Client: The target is an HTH arsR-type domain-containing protein from Actinomycetes.

Target sequence: MMSSVEIEVLRALAHPVRLGIVRKLAVVPDICACDFTDEFEVSQPTISAHLKVLREAGLVTTKRRGTTICYSLVREPLGALAADLGALSVGEGALA

Starting minibinder: MEARRILRPFADRFRRYGGDADVFARRLDRVADELRRNEPEFDAEEWFEGLGEIFARILEARNQ

The two are predicted to dock like this:
């Protein structure tokens, strides 16, 4: 049985744009706010809404760089989810 | 099982890092069924493939 946190992360990735954002952030250090609309061919309000969903799910974090906000991937929830989804048993208590 | 077919190229990477592709696929298929009903822009095939890539990369980086 998946936890509510795991389900929220999976739902946050369920939209093609949000999936694409996270796939890109997994391979670059960050993407700054002004660059998203060039990368994903969607409007600025649409990108902002998607980034809000990802931030609320704990998947992205922000850092101010001068007057610009840049987004980076929060990797820990994804690693924990991948490990939990792959495990046969929650009862194996060793954290290795 | 749709997730299993799509995740097959990533299965060895999951096994190497402690994952079980069959359990992973079963859980993803259940969530995908719910998302198909509730998320109008959901594309299950793209989602499974993207998740496989993301998770494999994240797990590989953790084990360096």
């Amino acid at each position: 049985m998946m936890s509510s946190v795991e389900i929220e992360v999976l739902r946050a990735l369920a939209h093609p744009v949000r999936l694409g954002i996270v796939r890109k952030l997994a391979v670059v250090p960050d993407i700054c706010a002004c660059d998203f609309t060039d990368e994903f061919e969607v409007s600025q309000p649409t990108i902002s809404a998607h980034l809000k969903v990802l931030r609320e799910a704990g998947l992205v974090t922000t850092k101010r760089r001068g007057t610009t906000i840049c987004y980076s991937l929060v990797r820990e929830p994804l690693g924990a989810l991948a490990a939990d989804l792959g495990a046969l048993s929650v009862g194996e208590g060793a954290l290795a | 099982m749709e997730a299993r077919r799509i995740l097959r190229p990533f299965a060895d990477r999951f096994r190497r890092y402690g994952g079980d592709a069959d359990v992973f696929a079963r859980r993803l298929d259940r969530v995908a069924d719910e998302l198909r009903r509730n998320e109008p822009e959901f594309d299950a095939e793209e989602w499974f493939e993207g998740l496989g890539e993301i998770f494999a990369r994240i797990l590989e980086a953790r084990n360096q």

Consultant: All structures and binding effects here are computed predictions that only experiments could confirm.

Client: With the starting binder as the current lead, what does Leu51Phe do?

Consultant: Predicted binding is far weaker. In helix 3, either side chain meets target Leu10 and Leu13, but the backbone hydrogen bond from binder Asp20 to target Gly86 disappears. The ring may be too bulky for this hydrophobic spot.

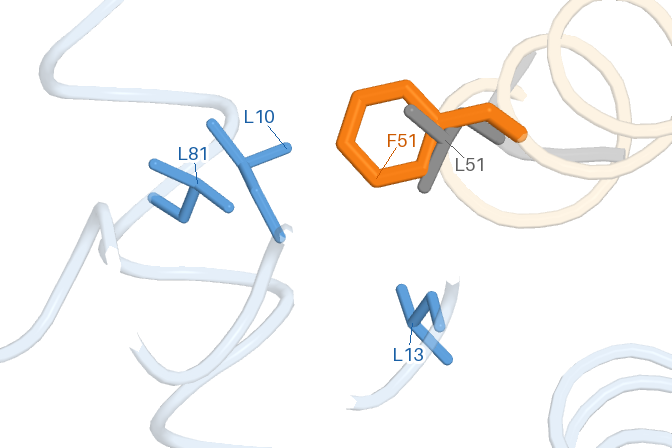
Leu51Phe, with the old side chain gray, the new one orange, and target Leu10, Leu13 and Leu81 blue. The close-ups each come from a single predicted structure, whose polar contacts are dashed; the discussion ignores those that don't recur across predictions.

Client: And Gly18Arg, in the loop before helix 2?

Consultant: It ranks about the same and is not kept. Glycine grazes target Gly86, while arginine, in a shifted pose, only brushes target Val90. Its charge finds no partner.

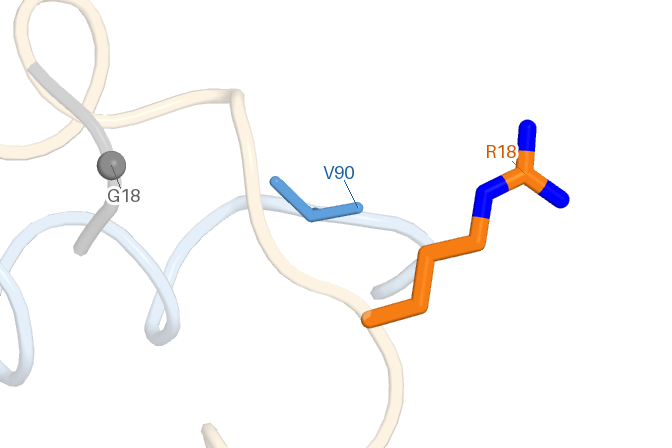
Gly18Arg near target Val90, with the old binder overlaid on the new pose.

Client: How about Arg57Phe in helix 3?

Consultant: This variant ranks lower. Both residues lie against target Ala26 and Val27, so the ring adds no partner, and binder Asp20 loses its backbone bond to target Gly86. A flexible side chain may fit here more easily.

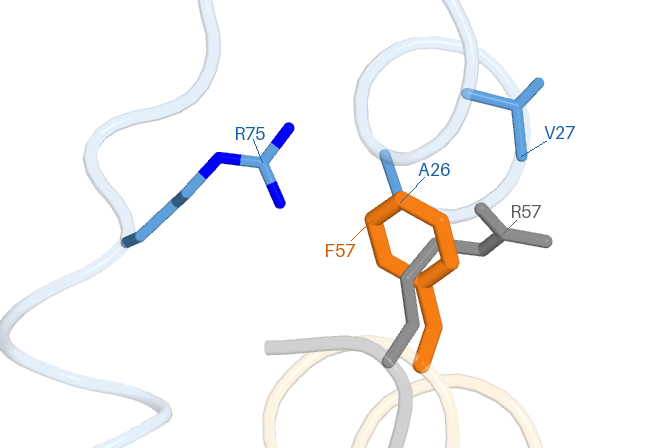
Arg57Phe with target Ala26, Val27 and Arg75.

Client: What happens with Gly19Val?

Consultant: Predicted binding is far stronger, making this the current lead. Glycine skims target Gly86, and valine extends that light contact to Ala82 and Ala83. Binder Arg27 gains a hydrogen bond to the backbone of target Leu85, though binder Glu34 loses its salt bridge to target Arg11. Valine's own contacts seem too light to explain the gain; its branched side chain may stiffen the loop in a useful shape.

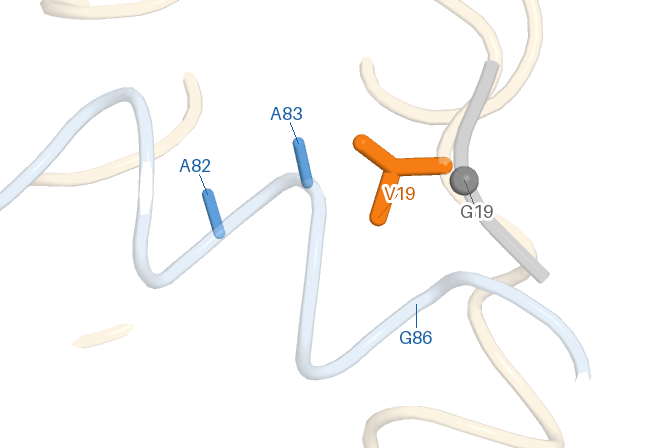
Gly19Val with target Ala82, Ala83 and Gly86.

Client: With Val19 in place, what about Phe55Leu?

Consultant: The ranking holds steady, and Phe55 stays. At this helix 3 position, leucine keeps target Leu78 and Ala82 but gives up Leu81. A smaller hydrophobic side chain apparently suffices.

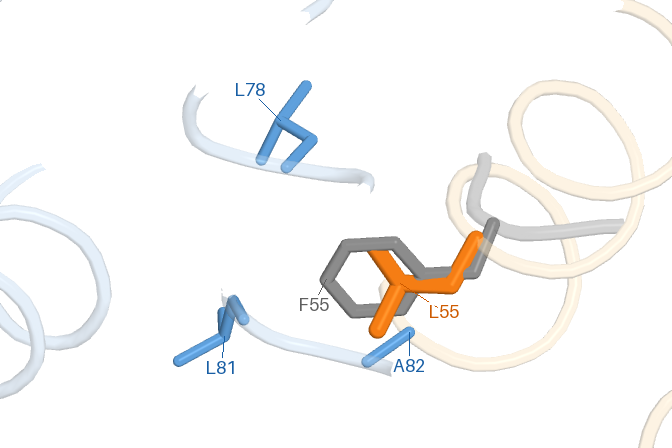
Phe55Leu with target Leu78, Leu81 and Ala82.

Client: How does Leu51Phe fare on this background?

Consultant: It again ranks far worse. Leucine now touches target Leu13, and phenylalanine reaches Leu10 too. The contacts don't explain the drop, but the same result on both backgrounds suggests a shape mismatch.

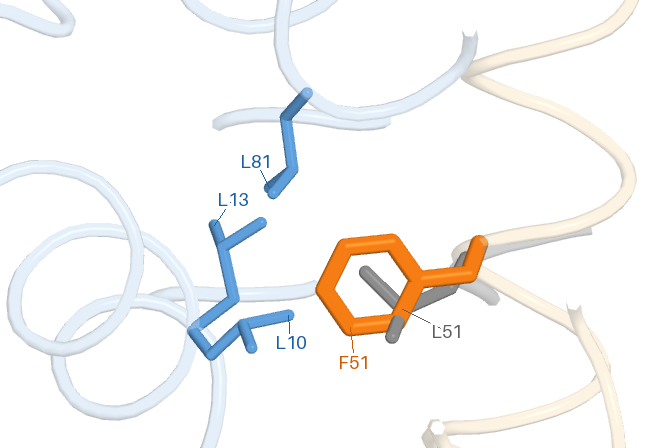
Leu51Phe on the Val19 background, with target Leu10, Leu13 and Leu81.

Client: What about Arg27Ala in helix 2?

Consultant: It is predicted to destabilize the complex. Arginine donates hydrogen bonds to the backbone of target Asp84 and Leu85 and leans against Leu85. Alanine lacks both the reach and the side-chain donors, leaving only a faint contact with target Met2, which probably explains the loss.

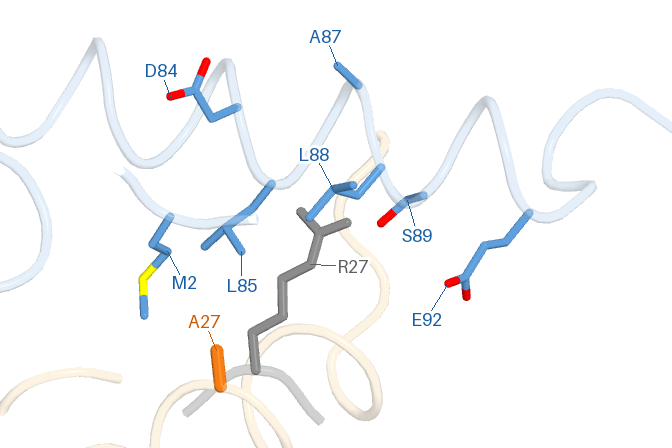
Arg27Ala with target residues including Met2, Asp84 and Leu85.

Client: And Phe55Trp?

Consultant: Predicted binding is much weaker. Tryptophan retains target Leu78, Leu81 and Ala82, adds Leu10, and hydrogen bonds to the Leu78 backbone. Those additions don't account for the result. Since leucine and phenylalanine are both tolerated, the larger ring system may crowd the site.

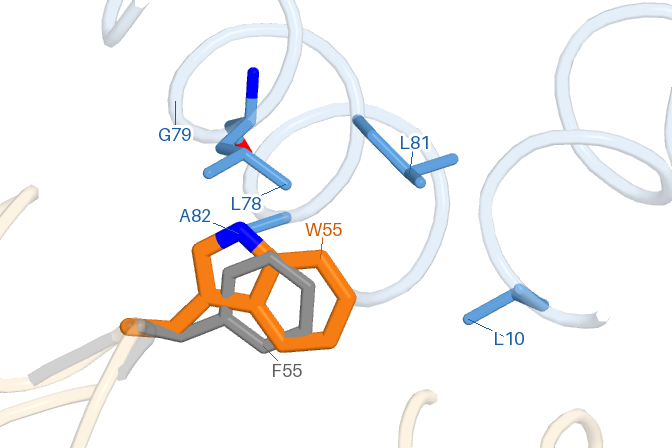
Phe55Trp with target Leu10, Leu78, Gly79, Leu81 and Ala82.

Client: What does Val23Ala do in helix 2?

Consultant: Predicted binding is essentially unchanged, so valine remains. Both side chains sit against target Gly86, and neighboring binder Phe24 picks up contact with target Ala82 and a backbone bond to Leu85. A methyl group seems enough here.

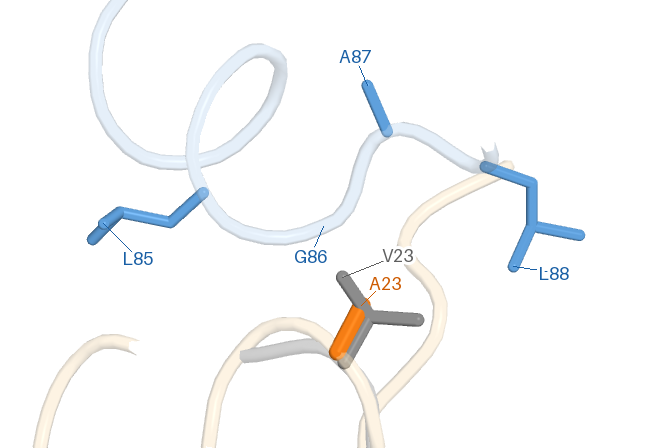
Val23Ala with target Leu85, Gly86, Ala87 and Leu88.

Client: And Trp47Tyr in helix 3?

Consultant: It ranks level with the current lead and is set aside. Tryptophan nestles against target Leu10 and Leu13 and hydrogen bonds to their backbone. Tyrosine preserves the Leu10 bond while touching Leu13 and Ala14. Both offer an aromatic face and a donor, which may be what matters.

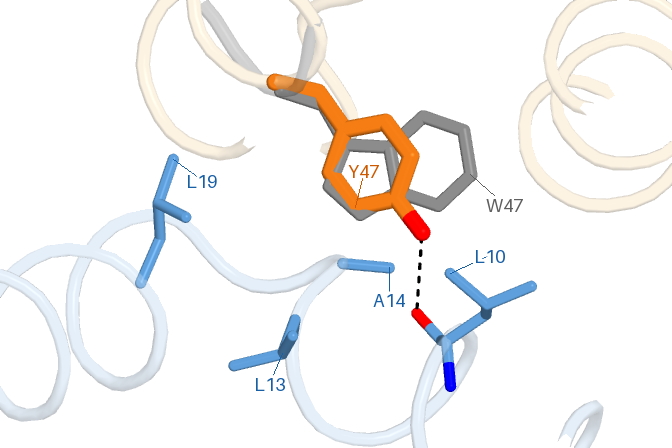
Trp47Tyr with target Leu10, Leu13, Ala14 and Leu19.

Client: How does Ala61Ile do?

Consultant: It makes no appreciable difference to the ranking, so alanine stays. Near the end of helix 3, alanine has no consistent target partner. Isoleucine reaches target Arg75, but that contact seems to be worth little.

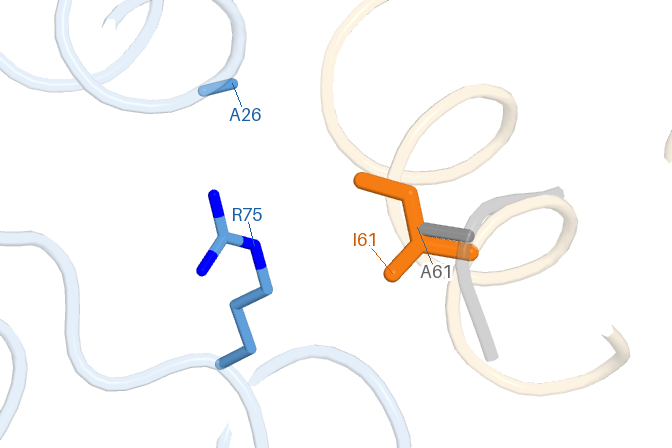
Ala61Ile with target Ala26 and Arg75.

Client: What about Ile54Trp?

Consultant: This edit is predicted to destabilize the complex greatly. Isoleucine, midway along helix 3, rests against target Val22 and Arg23, whereas tryptophan meets Leu78 and Leu81 in a shifted pose. Binder Asp20 and Arg27 lose their hydrogen bonds to target Gly86 and Asp84, respectively. The added bulk probably displaces the binder.

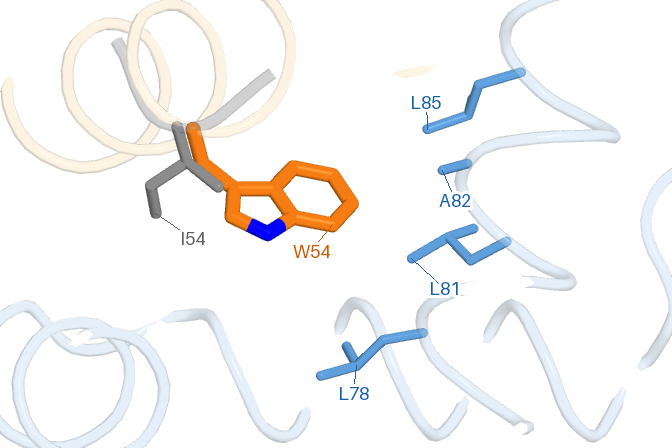
Ile54Trp with target Leu78, Leu81, Ala82 and Leu85, the old binder overlaid on the new pose.

Client: And Ile58Thr, a turn further along?

Consultant: The variant ranks much the same and is not carried forward. Isoleucine contacts target Arg75 and Leu78. The smaller, polar threonine keeps only Leu78, which binder Ile54 now also reaches, so the Arg75 contact looks dispensable.

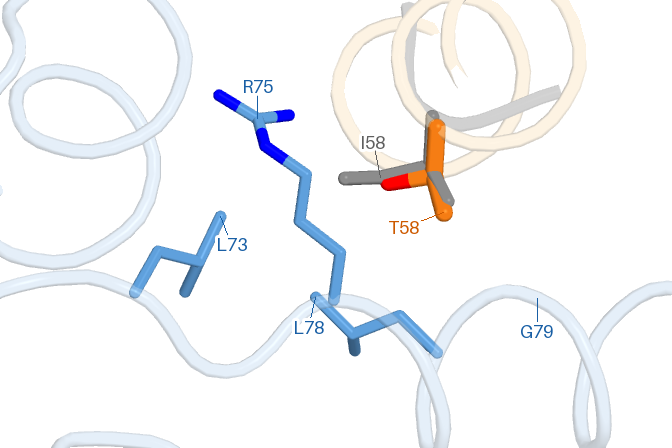
Ile58Thr with target Leu73, Arg75, Leu78 and Gly79.

Client: What comes of Gly50Trp, in the same helix?

Consultant: It ranks far lower. Glycine only skims target Leu19 and Arg23, while tryptophan presses against both and Val22. The binder moves, losing hydrogen bonds to the backbone of target Leu85 and Gly86. Having no side chain here may let the helix approach closely.

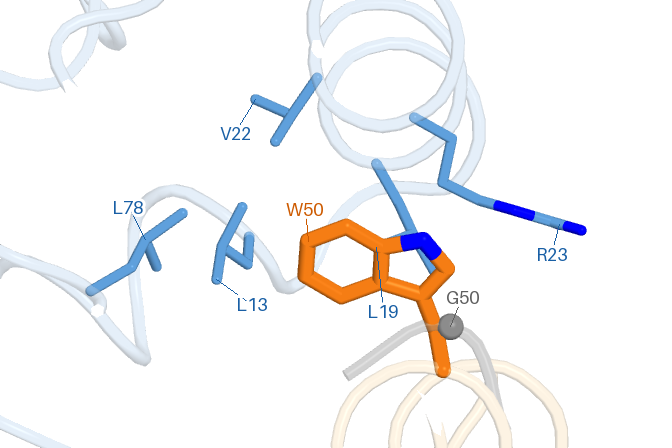
Gly50Trp with target residues including Leu19, Val22 and Arg23.

Client: How about Ile58Ala?

Consultant: Predicted binding is stronger, and the edit joins Val19 in the current lead. Like threonine, alanine drops target Arg75, keeps Leu78 and lets binder Ile54 reach Leu78, so that alone cannot explain the gain. Binder Glu34 also regains its salt bridge to target Arg11, while binder Glu53 loses one to target Arg23. Alanine's small size and greater preference for helices may together seat helix 3 better.

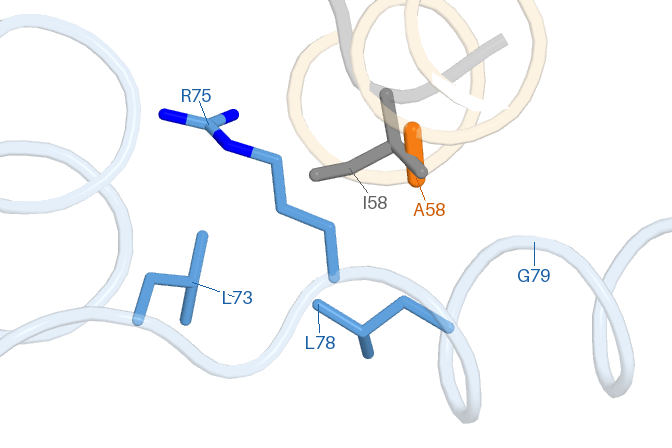
Ile58Ala with target Leu73, Arg75, Leu78 and Gly79.

Client: And Phe24Met in helix 2?

Consultant: It ranks higher and becomes the current lead. Methionine maintains phenylalanine's contact with target Leu85 and adds Ala82, and binder Arg27 gains a hydrogen bond to the backbone of target Ala87. A flexible hydrophobic chain plausibly follows this surface better than a rigid ring.

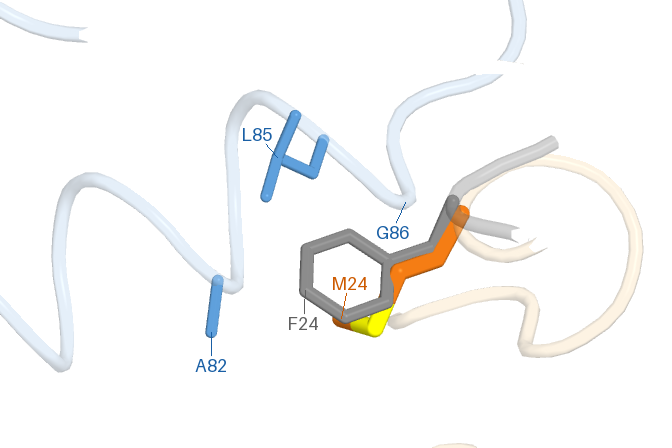
Phe24Met with target Ala82, Leu85 and Gly86.

Client: What does Glu39Val do?

Consultant: Predicted binding hardly moves, and glutamate is retained. From the loop between helices 2 and 3, it forms a salt bridge with target Arg11, whereas valine makes no lasting contact. That bridge apparently contributes little.

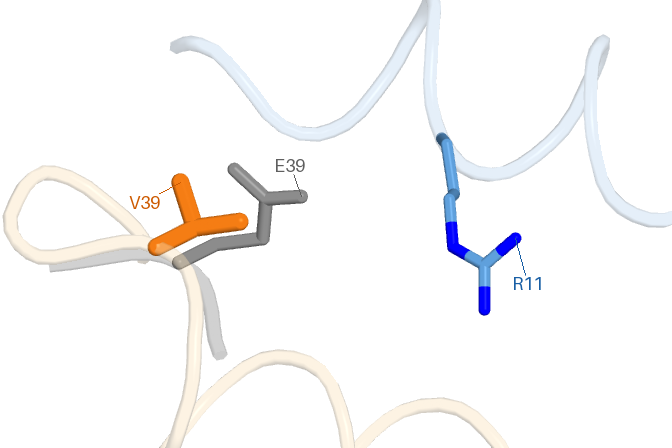
Glu39Val with target Arg11.

Client: And Asp20Met?

Consultant: The two rank about equally, so the current lead stands. Either loop residue touches target Leu88 and hydrogen bonds to Gly86. That bond joins backbone to backbone, which is probably why the swap matters so little.

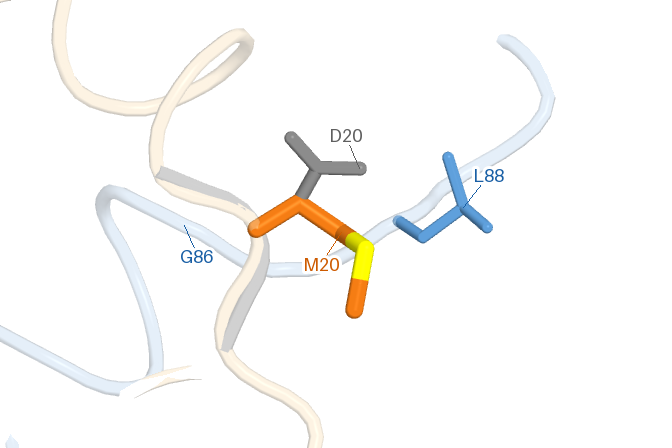
Asp20Met with target Gly86 and Leu88.

Client: Which design is best overall?

Consultant: Gly19Val + Phe24Met + Ile58Ala, which ranks far better than the start and has a confidently predicted interface.

Its sequence: MEARRILRPFADRFRRYGVDADVMARRLDRVADELRRNEPEFDAEEWFEGLGEIFARALEARNQ

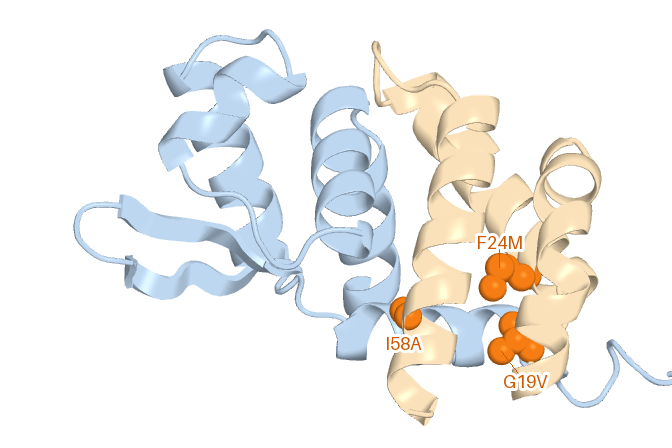
The whole final complex, with the target pale blue, the binder pale orange, and the side chains of Val19, Met24 and Ala58 as orange spheres.

Client: So what does this target want from a binder?

Consultant: The predictions favor a closely fitted hydrophobic face, edged by hydrogen bonds to the target's backbone. Along target Ala82 to Leu88, they favor binder valine at 19, methionine at 24 and arginine's long, hydrogen-bonding side chain at 27. Around target Leu10 and Leu13, they favor leucine at binder position 51 and accept tryptophan or tyrosine at 47. Around target Leu78, the binder does best with isoleucine at 54, phenylalanine or leucine at 55 and alanine at 58. Binder positions 18, 20, 23, 39 and 61 tolerate the edits tried.

The main thing to avoid, besides trimming Arg27, is extra aromatic bulk on helix 3. Tryptophan at 50, 54 or 55 and phenylalanine at 51 or 57 all weaken predicted binding, even where the new side chain touches more of the target.